Biochemist: The starting design is a 90-residue helical minibinder against a caspase recruitment domain-containing protein from Nematostella vectensis.

The target reads: MDRVLPDIVEDVIPGDMMPYLPCLTDDDKEQILCEEENRGSRRAAYLLVDRLKRRRNGMFDFIRALSKTGCHHVVARIDEEIQKQNYRQPQP

The binder starts as: SEELDAELEAVLEQVEAVAAELEASEEPDAELDQRNTQLHTRLVTLGERMGPGDSPLQKEQRRQLEELERAVQEHAERLARLEAERERNQ

Predicted starting complex, target first:
Amino acid sequence: MDRVLPDIVEDVIPGDMMPYLPCLTDDDKEQILCEEENRGSRRAAYLLVDRLKRRRNGMFDFIRALSKTGCHHVVARIDEEIQKQNYRQPQP
Amino acid sequence: SEELDAELEAVLEQVEAVAAELEASEEPDAELDQRNTQLHTRLVTLGERMGPGDSPLQKEQRRQLEELERAVQEHAERLARLEAERERNQ
Repeated sequence: MDRVLPDIVEDVIPGDMMPYLPCLTDDDKEQILCEEENRGSRRAAYLLVDRLKRRRNGMFDFIRALSKTGCHHVVARIDEEIQKQNYRQPQP
Repeated sequence: SEELDAELEAVLEQVEAVAAELEASEEPDAELDQRNTQLHTRLVTLGERMGPGDSPLQKEQRRQLEELERAVQEHAERLARLEAERERNQ
């Protein structure tokens, strides 16, 4: 989700998450880890989100991985965005 | 607390609704999958709010949370299998 992406790229360390992301192929993991080593975690986090969007159970696995790696603020932000989409926001 | 119990009960009802819809229809359903992922997110958030307590109430809440998360995981796996079957039949 675009509104959560800034929070993801600031907090997520993709290398720590790989054991919790069985939805990703070995090629996905290798490319993400290579990007992290060469360009940093911020760049690798964008690639991670792109690959997760392409995989069955990608977002489901991602939520658990965020919790397992201590990215609780990101989970809370995702939950907030879900709640906003399920309710009409009050308009002035 | 009372609020945590109420939130867990609300999630339980919604998980049971997902289970009923899956049983009634053996077809891939993107909206049902989205609802299930939202419940997963809610359960993770609630688990983080419980904290590390060890009272009998907290143990029961944690046990219920784990049971609900297991159900949500099974629903996600079933929905993924149904989607894979649709793709195979194209």

How does it sit?

Structural biologist: Binder helix 2 lies across the target's helices, with H40, T41 and V44 against target F60, I63, V75 and I82, and R42 salt-bridged to target D79. Helix 3 covers target F60, and its E87 pairs with target R56. Every structure and outcome here is a prediction, untested by experiment.

Biochemist: What do the binder swaps Q38→M and R42→E in helix 2 and E87→Y in helix 3 do?

Structural biologist: The mutant ranks worse. Positions 38 and 42 leave the target, both salt bridges go, and Y87 meets target H72 in a different pose. Placing glutamate near target D79 may contribute.

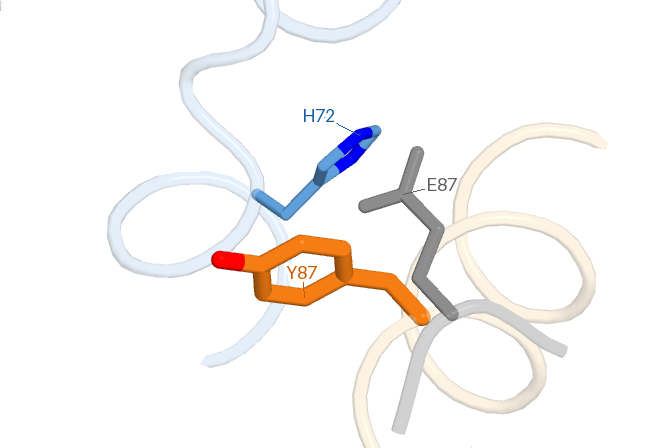
E87→Y near target H72, with the old binder overlaid on the new pose (old side chain gray, new orange, target residues blue). The close-ups each come from a single predicted structure, whose polar contacts are dashed; the description keeps to bonds found in a majority of the models.

Biochemist: A6→R in helix 1, with Q38→E?

Structural biologist: This outperforms the start in silico and becomes the current lead. R6 stays off the target. E38 still touches target I82 without glutamine's hydrogen bond to N86, while binder Q73 gains one to target R64. Neither swap can be credited alone.

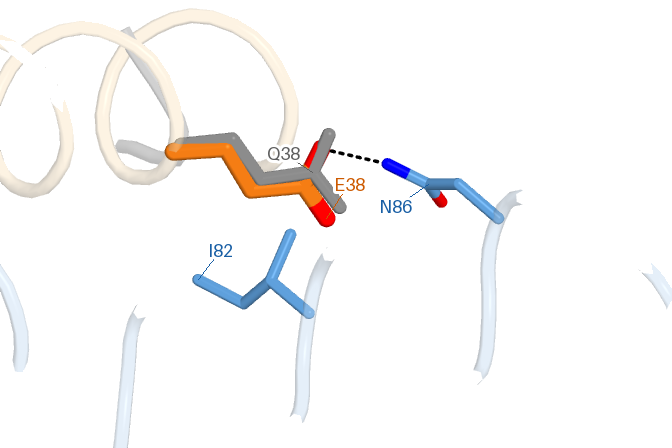
Q38→E beside target I82 and N86.

Biochemist: T41→M and E48→Q in helix 2, plus A76→M in helix 3?

Structural biologist: Predicted affinity falls sharply. M41 trades target I82 for V75, M76 adds target N57, and Q48 keeps the hydrogen bond to target H72. Binder R42 loses its salt bridge, perhaps because the bulkier methionines shift the helices.

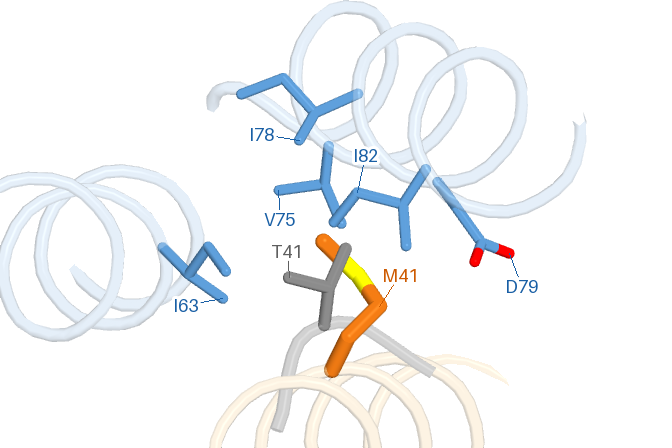
T41→M among target I63, V75, I78, D79 and I82.

Biochemist: A80→D, in helix 3?

Structural biologist: It ranks about level, so it isn't kept. Alanine only grazed target R56 and N57, whereas aspartate forms a salt bridge with R56. Losing binder Q73's hydrogen bond may offset that.

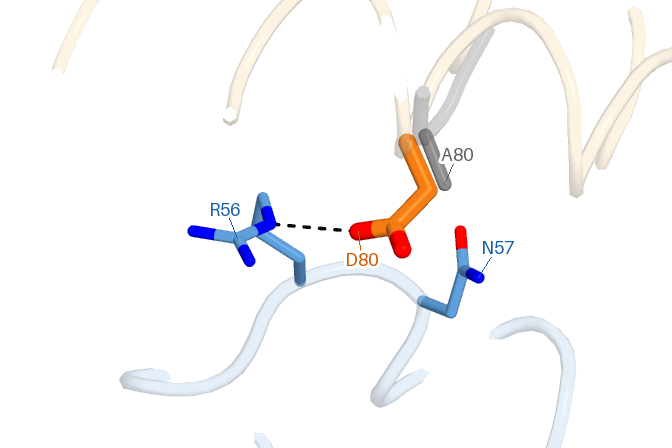
A80→D beside target R56 and N57.

Biochemist: E38→K with A80→G?

Structural biologist: That comes out behind in the prediction. K38 still touches target I82 and G80 remains marginal, so contacts don't explain it. The reversed charge or glycine's weak helix preference might.

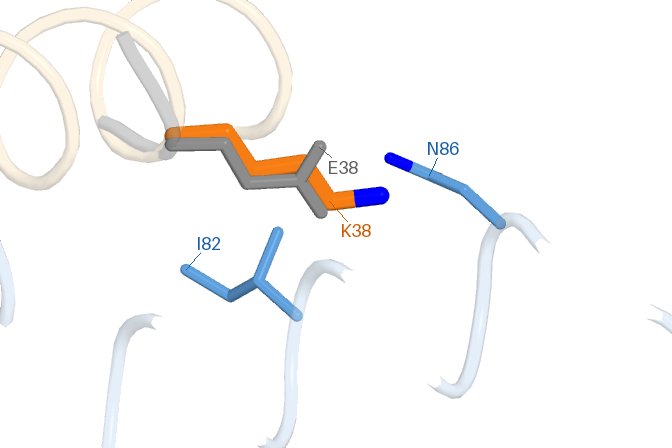
E38→K beside target I82 and N86.

Biochemist: V44→A in helix 2 and V72→K in helix 3?

Structural biologist: The mutant ranks far worse and has no reliable placement. The valines covered target I63, V75 and F60. Shrinking one while charging the other may remove too much hydrophobic contact from this lead.

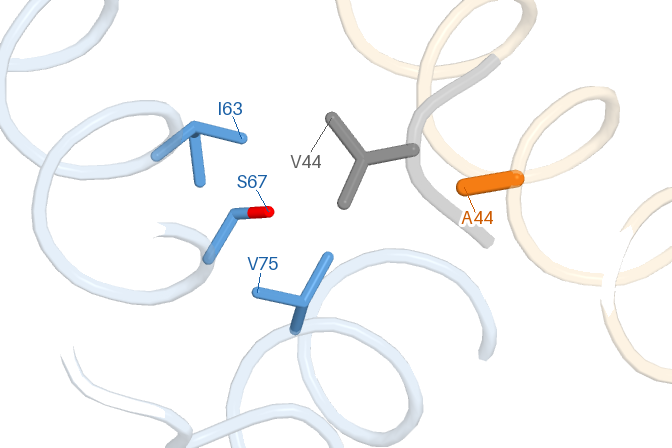
V44→A overlaid on the earlier pose, near target I63, S67 and V75.

Biochemist: Q73→P and E87→N, both in helix 3?

Structural biologist: A weaker binder is expected. P73 keeps touching target F60 but loses the hydrogen bond to R64, and proline may strain the helix. N87 gives up the salt bridge to target R56, although binder D33 picks one up.

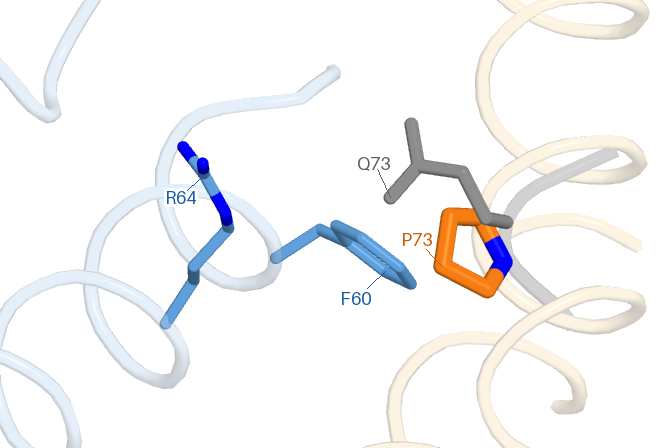
Q73→P beside target F60 and R64.

Biochemist: E38→T with V44→S?

Structural biologist: It underperforms badly in silico, with no dependable pose. The old residues touched target I82, I63 and V75. Shorter or more polar replacements may hold those hydrophobic groups poorly in this lead.

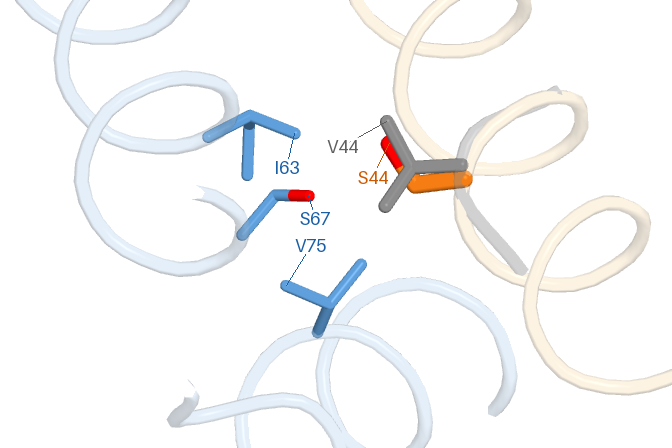
V44→S overlaid on the earlier pose, near target I63, S67 and V75.

Biochemist: H40→Y, in helix 2?

Structural biologist: Predicted affinity rises, making this the current lead. Tyrosine gives up histidine's hydrogen bond to the backbone of target F60, but keeps contact with F60 and I63 and reaches R64. The larger ring probably covers this patch better. Binder T45 also gains target A76, while V44 leaves I63.

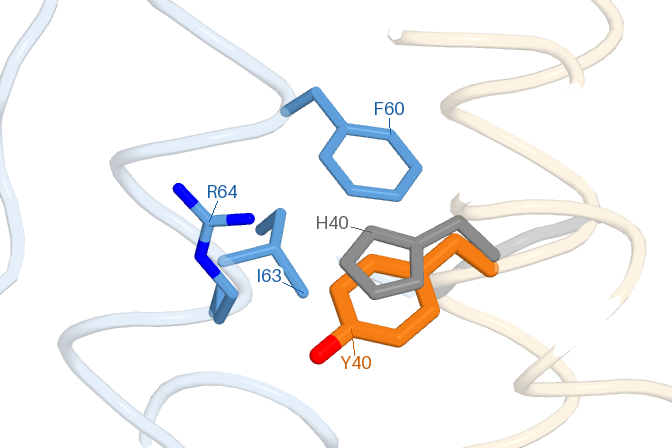
H40→Y against target F60, I63 and R64.

Biochemist: T45→V, on the same helix?

Structural biologist: The ranking hardly moves, and the lead stays. Valine, similar in size but nonpolar, trades target A76 for V75 and remains against D79.

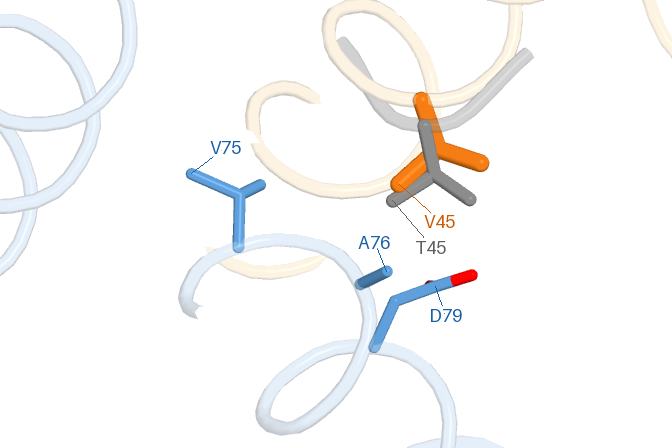
T45→V near target V75, A76 and D79.

Biochemist: What about R42→S?

Structural biologist: Predicted affinity falls steeply. Serine is short and uncharged, so the salt bridge to target D79 disappears. Binder T41 and T45 lose contacts too, suggesting that arginine anchors this stretch of helix.

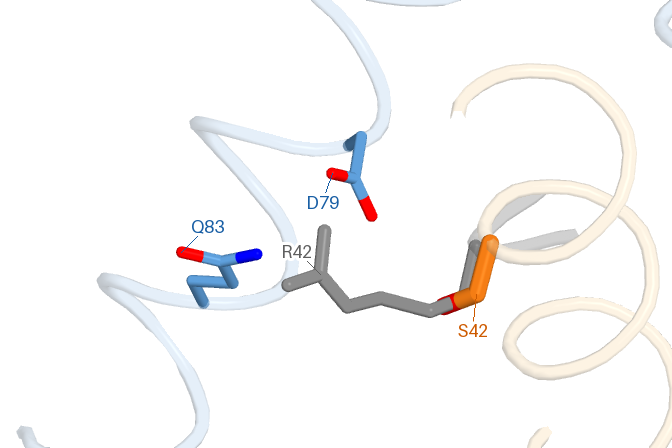
R42→S near target D79 and Q83.

Biochemist: E38→D, Y40→N and E48→M together?

Structural biologist: They come out far behind in the prediction. N40 retains target F60 but loses I63 and R64. D38 lacks the hydrogen bond to target N86 that E38 makes in the current lead, and M48 loses the one to target H72. Any of these could contribute.

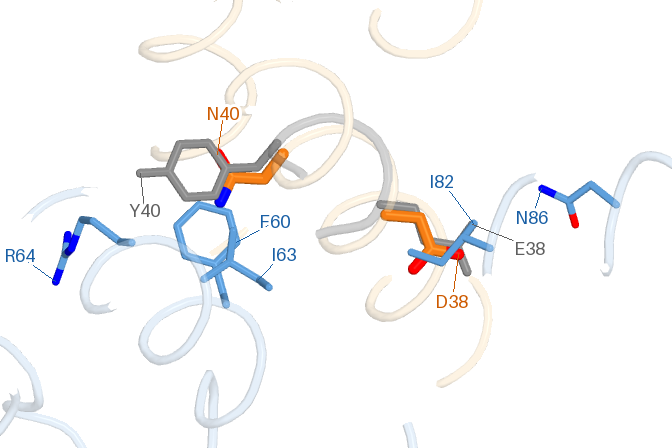
Y40→N and E38→D near target F60, I63, R64, I82 and N86.

Biochemist: L68→W, in helix 3?

Structural biologist: It performs much like the lead in silico and isn't kept. Neither side chain steadily engages the target. Binder E69 gains a salt bridge to target K68, but other contacts drop away.

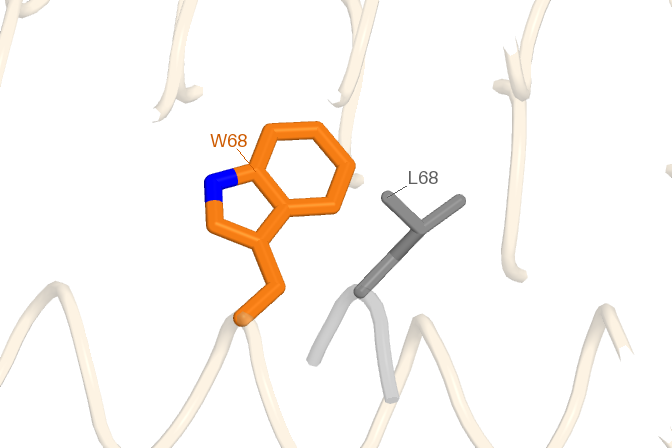
L68→W with the old binder overlaid on the new pose and no target residue close enough to draw.

Biochemist: N36→A in helix 2, with T45→V and A80→D?

Structural biologist: This is expected to be a stronger binder and becomes the current lead. A36, like asparagine, only brushes target F60. V45 adds target V75, D80 pairs with target R56, and binder L68 and E69 settle against F60. T45→V and A80→D each made little difference alone, so the gain could come from alanine, which favors helices, or from the combination.

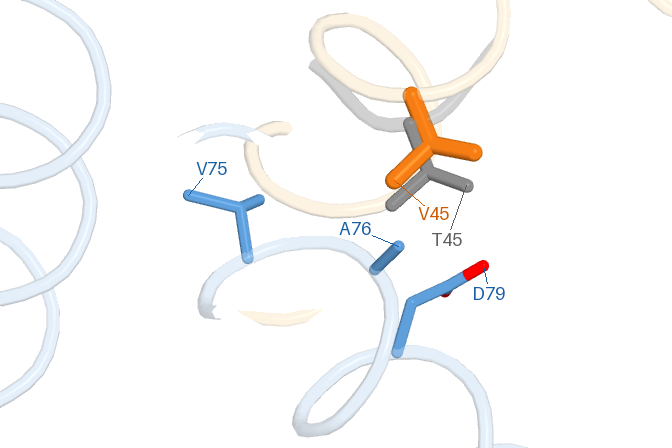
T45→V against target V75, A76 and D79.

Biochemist: V72→Q?

Structural biologist: Predicted affinity holds steady, so valine stays. Glutamine keeps the contacts with target N57 and F60 and adds hydrogen bonding to N57, perhaps just repaying the cost of burying a polar group.

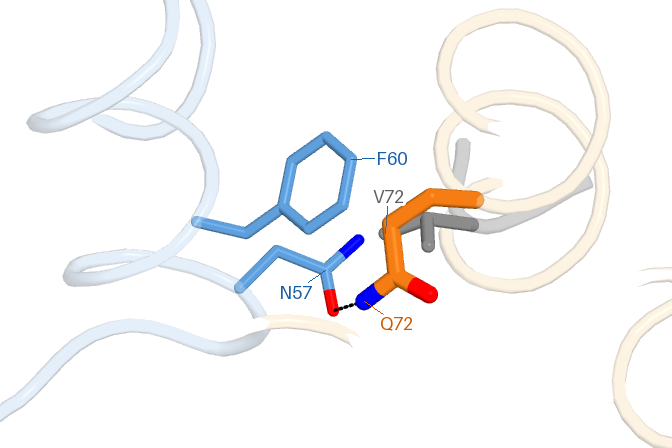
V72→Q beside target N57 and F60.

Biochemist: Q34→M, in helix 2, with T41→A?

Structural biologist: The pair ranks about the same and isn't adopted. Position 34 stays clear of the target. A41 keeps target I63 but loses D79 and I82, contacts that appear dispensable here.

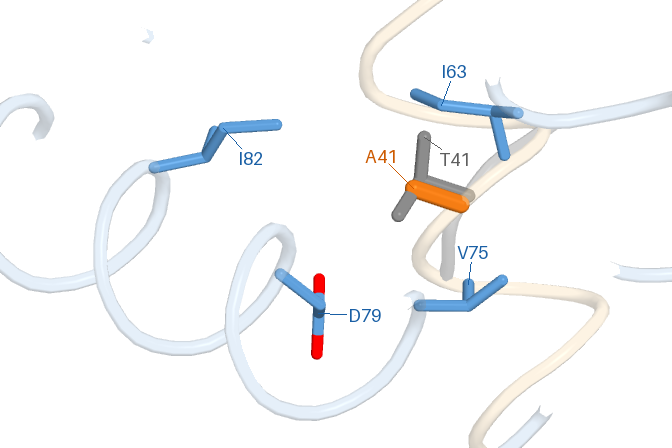
T41→A near target I63, V75, D79 and I82.

Biochemist: E31→Q, also in helix 2, with V44→A?

Structural biologist: The prediction is roughly a tie, leaving the lead unchanged. Position 31 is off the interface, and A44 only skims target S67 and V75, where valine sat firmly. The earlier failure with alanine may reflect its partner swap, or a lead lacking Y40 and V45.

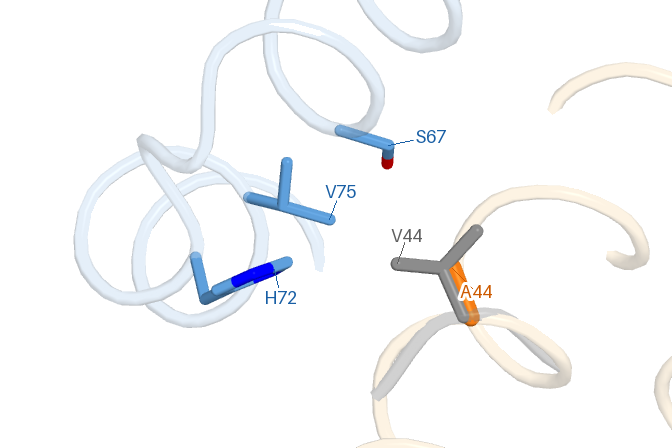
V44→A near target S67, H72 and V75.

Biochemist: E31→R and A36→V, plus E83→P in helix 3?

Structural biologist: The mutant underperforms in silico. R31 makes no lasting contact. V36 presses against target F60, while binder L68 and E69 leave it. P83 loses the salt bridge to target R56 and may distort the helix.

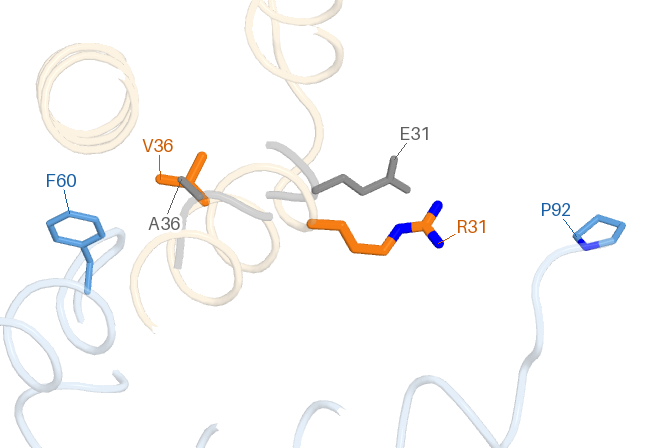
A36→V and E31→R, with target F60 and P92.

Biochemist: V44→S, with E69→T and V72→E in helix 3?

Structural biologist: Predicted affinity is essentially unchanged, and the lead stands. S44 only grazes target S67 and V75. T69 stays against target F60 and R64 without the salt bridge to K68. E72 retains target F60 and adds a backbone hydrogen bond to N57. This lead seems to tolerate polar residues at 44 and 72.

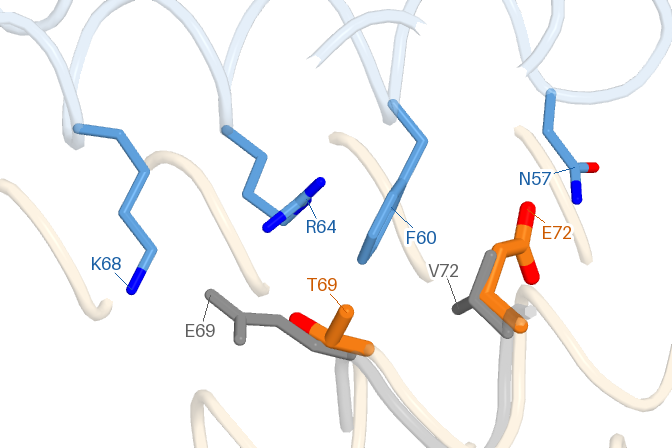
E69→T and V72→E near target N57, F60, R64 and K68.

Biochemist: Which design is best overall?

Structural biologist: The one carrying A6→R, N36→A, Q38→E, H40→Y, T45→V and A80→D. It ranks far better than the start, with a confidently predicted interface.

Its sequence is: SEELDRELEAVLEQVEAVAAELEASEEPDAELDQRATELYTRLVVLGERMGPGDSPLQKEQRRQLEELERAVQEHAERLDRLEAERERNQ

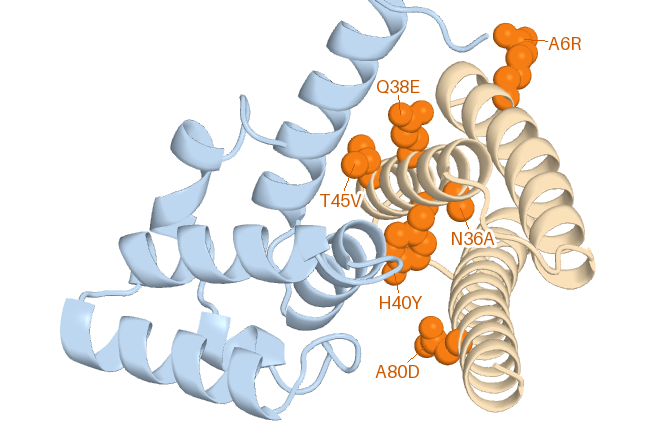
The final complex, with the target pale blue, the binder pale orange and side chains changed from the start as orange spheres.

Biochemist: What does this target want from a binder?

Structural biologist: The predictions favor arginine at binder position 42, opposite target D79, and tyrosine at 40, across target F60, I63 and R64. Single swaps support those choices most clearly. With less certainty, they favor valine at 45 near target V75, acidic residues at 80 and 83 facing target R56, alanine at 36, glutamate at 38 by target I82 and glutamate at 48 by target H72. Helix 3 helps cover target F60 through positions 68, 69 and 72.

In the best design, 41 and 44 accept smaller residues, and 69 and 72 accept other polar ones. The predictions argue against removing the positive charge at 42 and, from combined swaps only, against shrinking 40, adding bulk at 41 and 76, or putting proline in helix 3.